# Reading a predicted interface on a Daphnia MATH domain

The binder covers a patch made mostly of neighbouring strands, edged by a loop and a short stretch of helix. The patch is mixed: greasy and aromatic side chains lie beside a strongly acidic strand. The target is a MATH domain-containing protein from Daphnia, and the sequence shown may be only one domain of it. The binder is an 88-residue helical miniprotein. Both the structures and the verdicts on binding here are computed, drawn from modelled complexes and how confident their interfaces look; nothing has been measured.

Target sequence: MSEGSHRVEEKIRLVSRLVENVLKVEWILENLERYESRIAGLTFESPVFCHGQGGFKWQLVMNVRDACSSSLALQLHSATQRRPHVEYRYGIANTNGDLEFEDRGQMNFGLDGPQQRPTILFSWARVMEMKQKLFIKDQLRIECQITMLDYEDAR

Starting binder sequence: SEEVTEEEAKEMLKDVLDVVELAKKEGKKIEKKGLNAIVIKFLEHQSEYIKKAEDPEQRRKLAKSIKQNLTPEQVKVVKEIRKEIKEQ

Folding the sequences together gives this model.
């Protein structure tokens, strides 16, 4: 009578997969038409927003410096990790959901200053010329999408 | 939204720089051709960024921004003014 081998094997299967983490944000600025004569020189900062576990905190900043010199920027407000590499798309949305003033690209964001943040330069006078296309009930919509590649472990 | 090639950007930025330089001396003449004072001032502000642009991607994005801020008629006027400058 033959006895089989006596041994114990342990096999561990580890799975990690790449995923896209997509963050979509809508920032609505109200009453800009109502106070049109008072907004020159103002800076509007969105609430800080984050994706998932909050390792990266973002902010949209719009500066209405004057009728001919304004900007909309996407900045990394804070991070608990090194500079993220992201794909981004942001701008001022029209009533059909398309972006009239748009910037998109890829960037390794840093905390080292505003010169390394994506920025749209635009004329506020042009925005007001297009107000019927951009404003709904005195709401200006700014849209932002941030995509990062990450990976997760399957359980 | 409409993307701008590197060659299109190069041409537009050159046109803007030349128009801004003429506008500094002959602003009323430029206004009579169809670029109002606010547009001229916007382009003057962009000229500072054009001079600081360091790579093709920065120039392409700047040209896209400028194009988004002009009507088709205003783009045409910029090109017409540049053509007149070159013919002198």

Two binder helices do most of the work. On helix 3, Phe42 packs on the target's Cys68, Phe122 and Ser123, Lys41 on Cys68, and Ile38 on Ala125. His45 hydrogen-bonds to Ser69, while Gln46 and Tyr49 rest on Leu121. On helix 4, Lys61 pairs with Asp103 and hydrogen-bonds to Tyr88, and Lys64 pairs with Glu102. Ser65 hydrogen-bonds to the backbone of Leu121. Gln68 and Asn69 pack on Phe101 and also hydrogen-bond to target backbone. In the loop before the first helix, binder Glu3 sits near target Glu102, a meeting of like charges.

This starting design is the first baseline. Each variant is compared with the current baseline and replaces it only if it is predicted to bind better.

1. Predict the consequence of E3Q + Q46R + L62M for target engagement. Result: Probably much weaker engagement, so the baseline stays. The model no longer settles on a reliable way of docking, so there are no new contacts to compare. Before the change, Gln46 packs on the target's Leu121, Leu62 only grazes it, and Glu3 sits near Glu102. One plausible factor is Arg46, which sets a charged side chain against greasy Leu121, but the three mutations are not separated.

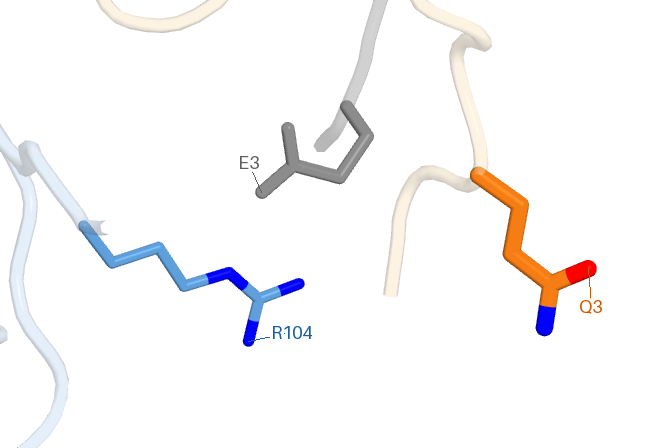
Close-up of E3Q laid onto the earlier design's pose, with the old side chain in gray, the new one in orange and the target's Arg104 in blue. Here and below, any dashes link polar atoms that lie close in one sampled model; the discussion ignores those that don't recur across predictions.

2. Would the E3D + F42I variant be a stronger or a weaker candidate for binding the target? Result: Weaker, it seems from the prediction, and the baseline is kept. Asp3 gains a salt bridge with the target's Arg104. Ile42 still packs on Cys68 and Ser123 but loses Phe122, probably because it is smaller than Phe and has no aromatic ring. Ile38 also loses Ala125, and His45 its hydrogen bond to Ser69. The new salt bridge evidently does not make up for the rest.

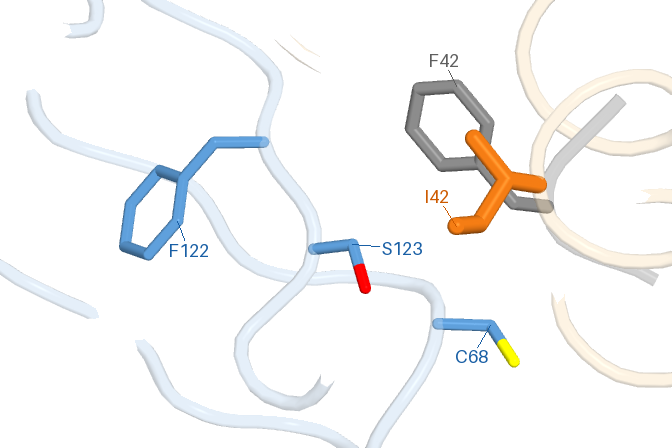
Close-up of F42I, old side chain gray and new one orange, with the target's Cys68, Phe122 and Ser123 in blue.

3. Would G27V + Y49H strengthen how the binder grips the target? Result: Yes, it is predicted to strengthen binding, and this variant becomes the baseline. The contacts do not explain why. His49 packs on the target's Leu121 just as Tyr49 did, Val27 on helix 2 has no steady contact with the target, and His45 even loses its hydrogen bond to Ser69. Val is less flexible than Gly, so it may steady the helix, but that is only an inference.

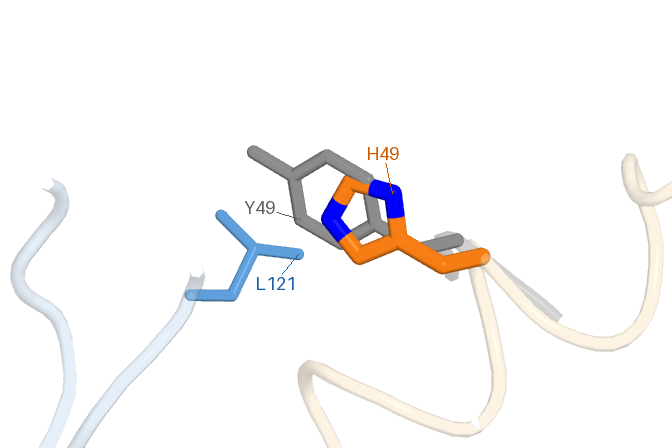
Close-up of Y49H, old side chain gray and new one orange, with the target's Leu121 in blue.

4. Does M12L + H45F + Q46M reduce binding to the target? Result: No, it is predicted to increase it, and the variant is carried forward. Phe45 keeps the packing on the target's Ser69 and adds Leu121. Met46 now packs firmly on Leu121, where Gln46 had only a marginal contact. Leu12 on helix 1 has no steady target contact. The likely reason is that two greasy side chains suit Leu121 better than the polar pair they replace, though their shares of the gain, and that of M12L, are unknown.

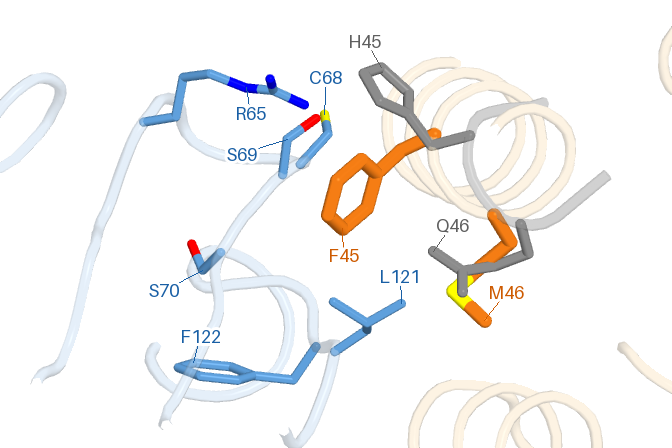
Close-up of H45F and Q46M, old side chains gray and new ones orange, with the target's Arg65, Cys68, Ser69, Ser70, Leu121 and Phe122 in blue.

5. Is binding impaired by S65F? Result: Not at all; it is predicted to be enhanced, and this variant becomes the baseline. Ser65 offers one hydrogen bond to the backbone of the target's Leu121. Phe65 gives that up and packs across Asp103, Thr119, Ile120 and Leu121, while Asn69 loses its own hydrogen bond to the Leu121 backbone. As this is a single mutation, the gain belongs to it: broad packing by a large aromatic side chain seems worth more here than the polar contacts lost.

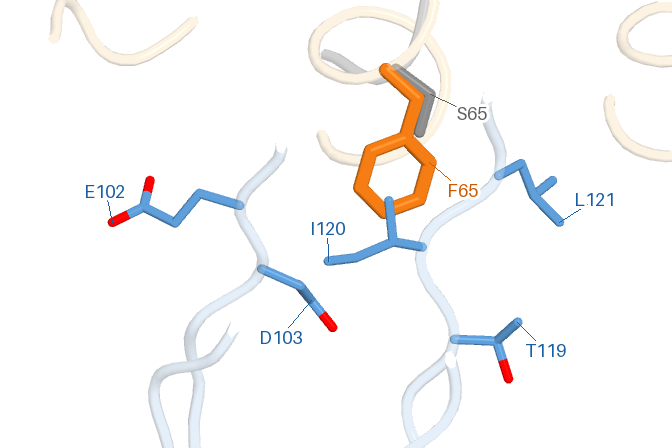
Close-up of S65F, old side chain gray and new one orange, with the target's Glu102, Asp103, Thr119, Ile120 and Leu121 in blue.

6. Predict the consequence of E3D + F42D for target engagement. Result: Probably weaker engagement, so the baseline holds. Asp3 again forms a salt bridge with the target's Arg104. Asp42 packs on Cys68 and hydrogen-bonds to Ser123, but contact with Phe122 is gone. Nearby, Ile38 and Lys41 lose Cys68, and Phe45 loses Leu121. A small, charged side chain is probably a poor stand-in for Phe beside Phe122.

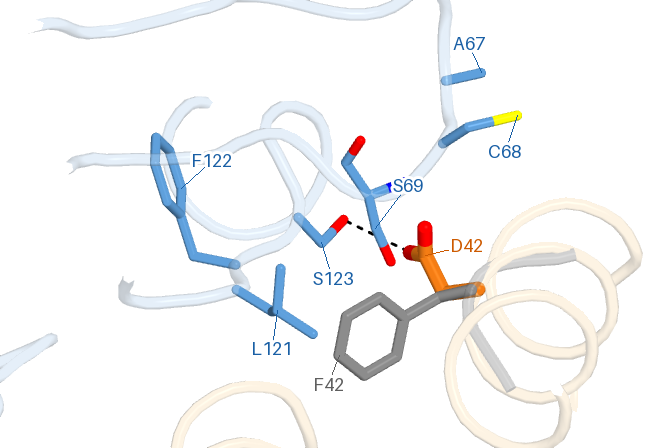
Close-up of F42D, old side chain gray and new one orange, with the target's Ala67, Cys68, Ser69, Leu121, Phe122 and Ser123 in blue.

7. Would the I38V + K41Q + F45L variant be a stronger or a weaker candidate for binding the target? Result: Far weaker, it seems from the prediction, and the baseline is unchanged. All three mutations lie on helix 3, and the model finds no dependable placement for the binder. In the baseline, Ile38 and Lys41 pack on the target's Cys68, and Phe45 on Ser69 and Leu121. Each replacement is somewhat smaller, so lost packing is a possible cause, but the mutations cannot be told apart.

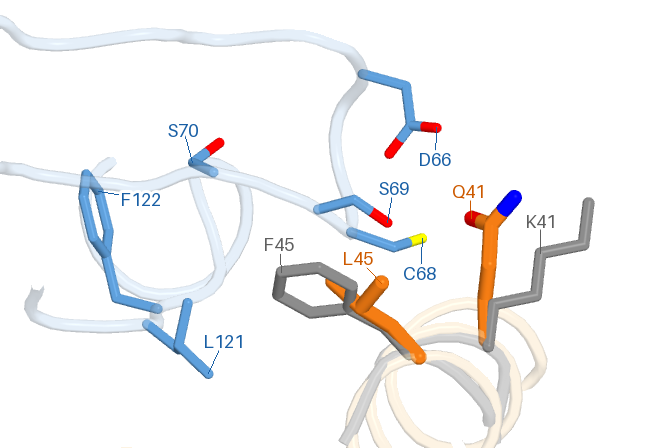
Close-up of F45L and K41Q laid onto the earlier design's pose, old side chains gray and new ones orange, with the target's Asp66, Cys68, Ser69, Ser70, Leu121 and Phe122 in blue.

8. Would F45L + Q68E + N69A strengthen how the binder grips the target? Result: No, it is predicted to weaken the grip greatly, and the baseline stays. Once more no trustworthy docked arrangement emerges. At stake are Phe45's packing on the target's Ser69 and Leu121, Gln68's packing on Phe101 and hydrogen bond to the Glu102 backbone, and Asn69's packing on Phe101 and Phe122 and hydrogen bond to the Ser123 backbone. Glu68 would also bring negative charge to an acidic strand, which may add to the harm.

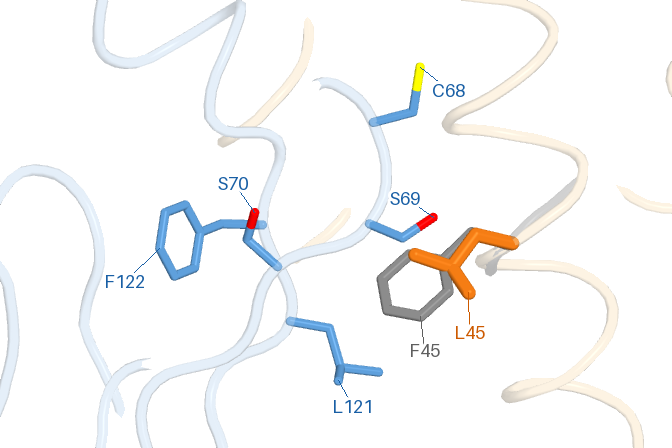
Close-up of F45L laid onto the earlier design's pose, old side chain gray and new one orange, with the target's Cys68, Ser69, Ser70, Leu121 and Phe122 in blue.

9. Does F42I + K61R reduce binding to the target? Result: Yes, it is predicted to reduce it, and the baseline is kept. Ile42 again holds the target's Cys68 and Ser123 but not Phe122. Arg61 keeps the salt bridge with Asp103 but loses the packing there and the hydrogen bond to Tyr88. Positive charge alone apparently does not reproduce everything Lys61 does, though the variant does not show which mutation costs more.

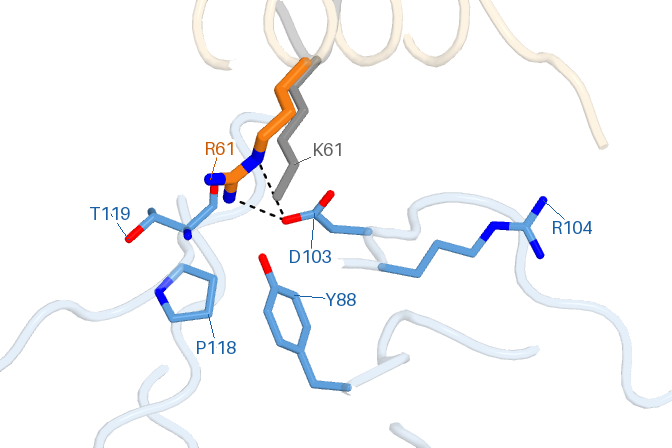
Close-up of K61R, old side chain gray and new one orange, with the target's Tyr88, Asp103, Arg104, Pro118 and Thr119 in blue.

10. Is binding impaired by F42L + K64H + Q68K? Result: Yes, badly impaired by prediction, and the baseline stands. Leu42 packs only on the target's Ser123. His64 barely meets Glu102 and loses Lys64's salt bridge, plausibly because His is often uncharged. Lys68 gains a salt bridge with Glu100 and still packs on Phe101, but loses the hydrogen bond to the Glu102 backbone. The new charge pair does not offset the combined losses.

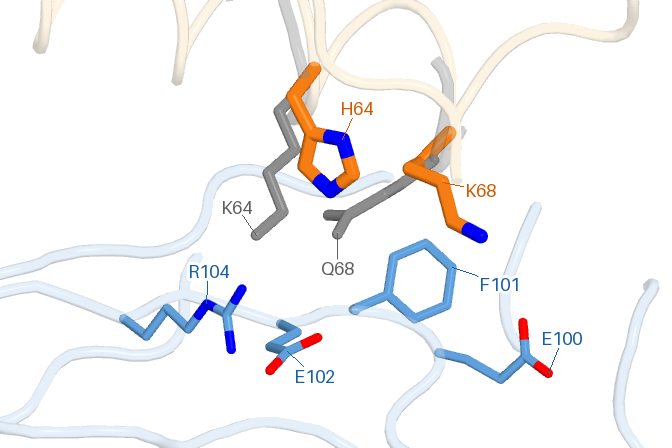
Close-up of Q68K and K64H, old side chains gray and new ones orange, with the target's Glu100, Phe101, Glu102 and Arg104 in blue.

11. Predict the consequence of I38P + F45Y + K61H for target engagement. Result: Probably far weaker engagement, with the baseline unchanged. The modelled binder has no consistent position on the target, so the new contacts cannot be read. Pro38 is a likely contributor, since proline tends to disrupt a helix and this one carries much of the interface. Lys61's links to the target's Asp103 and Tyr88 are also put at risk, and the blame cannot be divided.

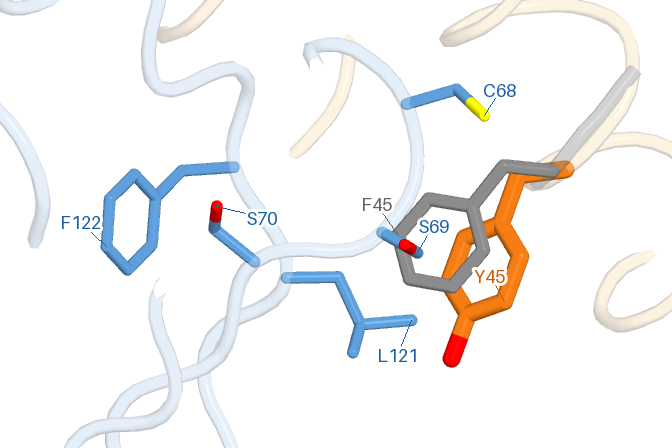
Close-up of F45Y, old side chain gray and new one orange, with the target's Cys68, Ser69, Ser70, Leu121 and Phe122 in blue.

12. Would the E3Q + F42Q variant be a stronger or a weaker candidate for binding the target? Result: Weaker, it seems from the prediction, so the baseline remains. Gln42 packs only on the target's Ser123, losing Cys68 and Phe122. Gln3 has no steady contact, and binder Glu2 now sits near Glu102, like charge facing like. A polar side chain probably gains too little from the greasy surroundings that Phe42 fills.

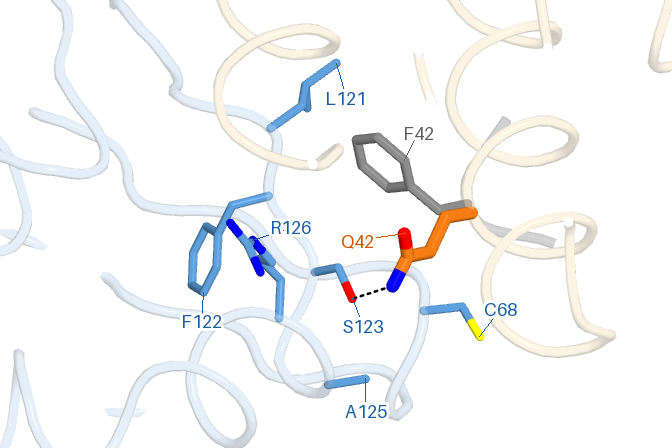
Close-up of F42Q, old side chain gray and new one orange, with the target's Cys68, Leu121, Phe122, Ser123, Ala125 and Arg126 in blue.

13. Would F45L + F65H strengthen how the binder grips the target? Result: No, it is expected to weaken the grip, and the baseline stays. Leu45 packs on the target's Cys68 and Ser69 but loses Leu121. His65 hydrogen-bonds to the Leu121 backbone, yet packs only on Ile120, giving up Asp103, Thr119 and Leu121. The smaller side chains likely cover less of the surface, with neither loss isolated.

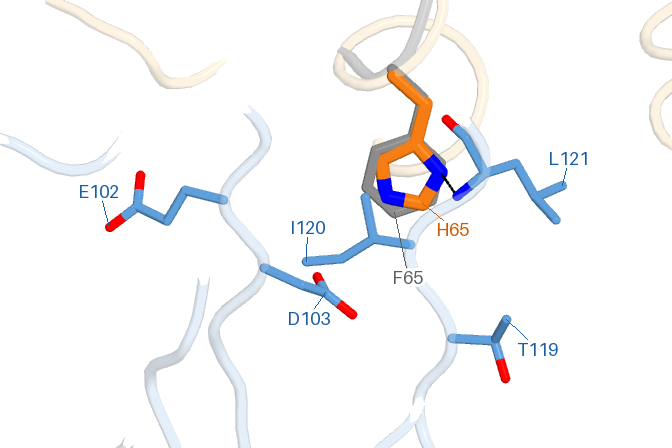
Close-up of F65H, old side chain gray and new one orange, with the target's Glu102, Asp103, Thr119, Ile120 and Leu121 in blue.

14. Does E3F + F45I reduce binding to the target? Result: Yes, it is expected to reduce it greatly, and the baseline holds. Ile45, like Leu45 before it, packs on the target's Cys68 and Ser69 but not Leu121. Phe3 finds no steady partner, Ile38 and Lys41 lose Cys68, and Asn69 loses Phe101. Losing the aromatic ring at position 45 may matter, but the contacts alone do not account for so large a drop.

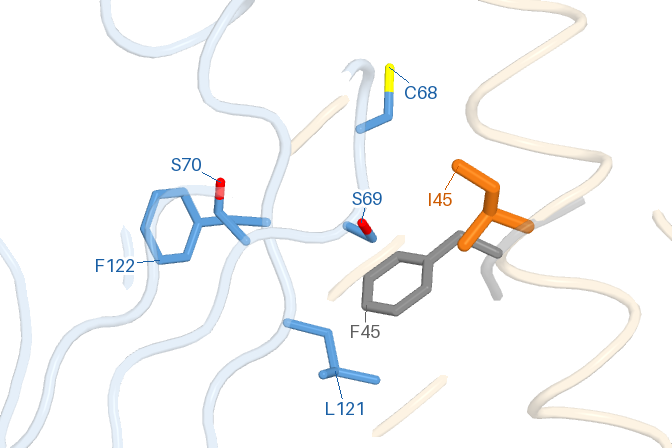
Close-up of F45I, old side chain gray and new one orange, with the target's Cys68, Ser69, Ser70, Leu121 and Phe122 in blue.

15. Is binding impaired by K41E + F45Y + F65S? Result: Yes, it is predicted to be impaired, and the baseline is kept. Tyr45 does well on paper: it keeps the target's Ser69 and Leu121 and adds packing and a backbone hydrogen bond at Ser70. Glu41 still packs on Cys68. Ser65, however, swaps Phe65's broad packing for one hydrogen bond to the Leu121 backbone. That is the likeliest cause, since the reverse mutation, made alone, is predicted to help.

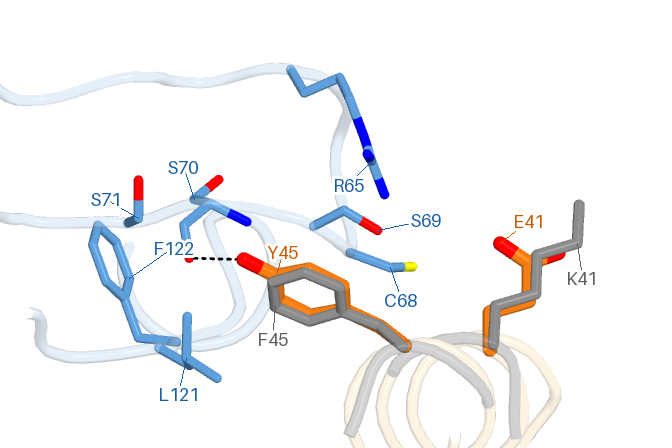
Close-up of F45Y and K41E, old side chains gray and new ones orange, with the target's Arg65, Cys68, Ser69, Ser70, Ser71, Leu121 and Phe122 in blue.

The overall best is the S65F variant, which also carries M12L, G27V, H45F, Q46M and Y49H. It is predicted to be far better than the starting design.

Final binder sequence: SEEVTEEEAKELLKDVLDVVELAKKEVKKIEKKGLNAIVIKFLEFMSEHIKKAEDPEQRRKLAKFIKQNLTPEQVKVVKEIRKEIKEQ

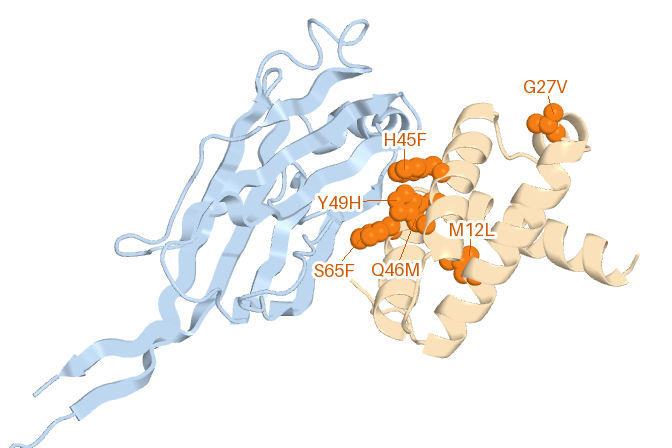
The whole final complex, with the target in pale blue, the binder in pale orange and the side chains that differ from the start as orange spheres.

## What this target wants from a binder

The predictions favor a greasy, partly aromatic face on helix 3 and the start of helix 4. The clearest lesson is at position 65, where a large aromatic side chain spreads over the target's Asp103, Thr119, Ile120 and Leu121. Position 42 appears to want Phe, which reaches Cys68, Phe122 and Ser123; Ile, Leu, Asp and Gln all lose Phe122 and all appear in weaker variants, though always with other mutations. Phe also looks best at 45. Leu and Ile lose Leu121 there when a pose is found, while Tyr keeps it and remains untested alone. Met suits position 46, against Leu121.

Along the acidic strand, the predictions favor Lys61 near Asp103 and Tyr88, and Lys64 near Glu102. Gln68 and Asn69 complement them by combining packing with hydrogen bonds to target backbone. Replacements at these four positions appear only in weaker combinations, so their separate costs are uncertain.

It seems wise to avoid proline within helix 3, charge facing Leu121, and extra negative charge beside the acidic strand. A new salt bridge is no guarantee either: Asp3 reaches Arg104 twice, and Lys68 reaches Glu100, each time in a variant predicted to be weaker overall.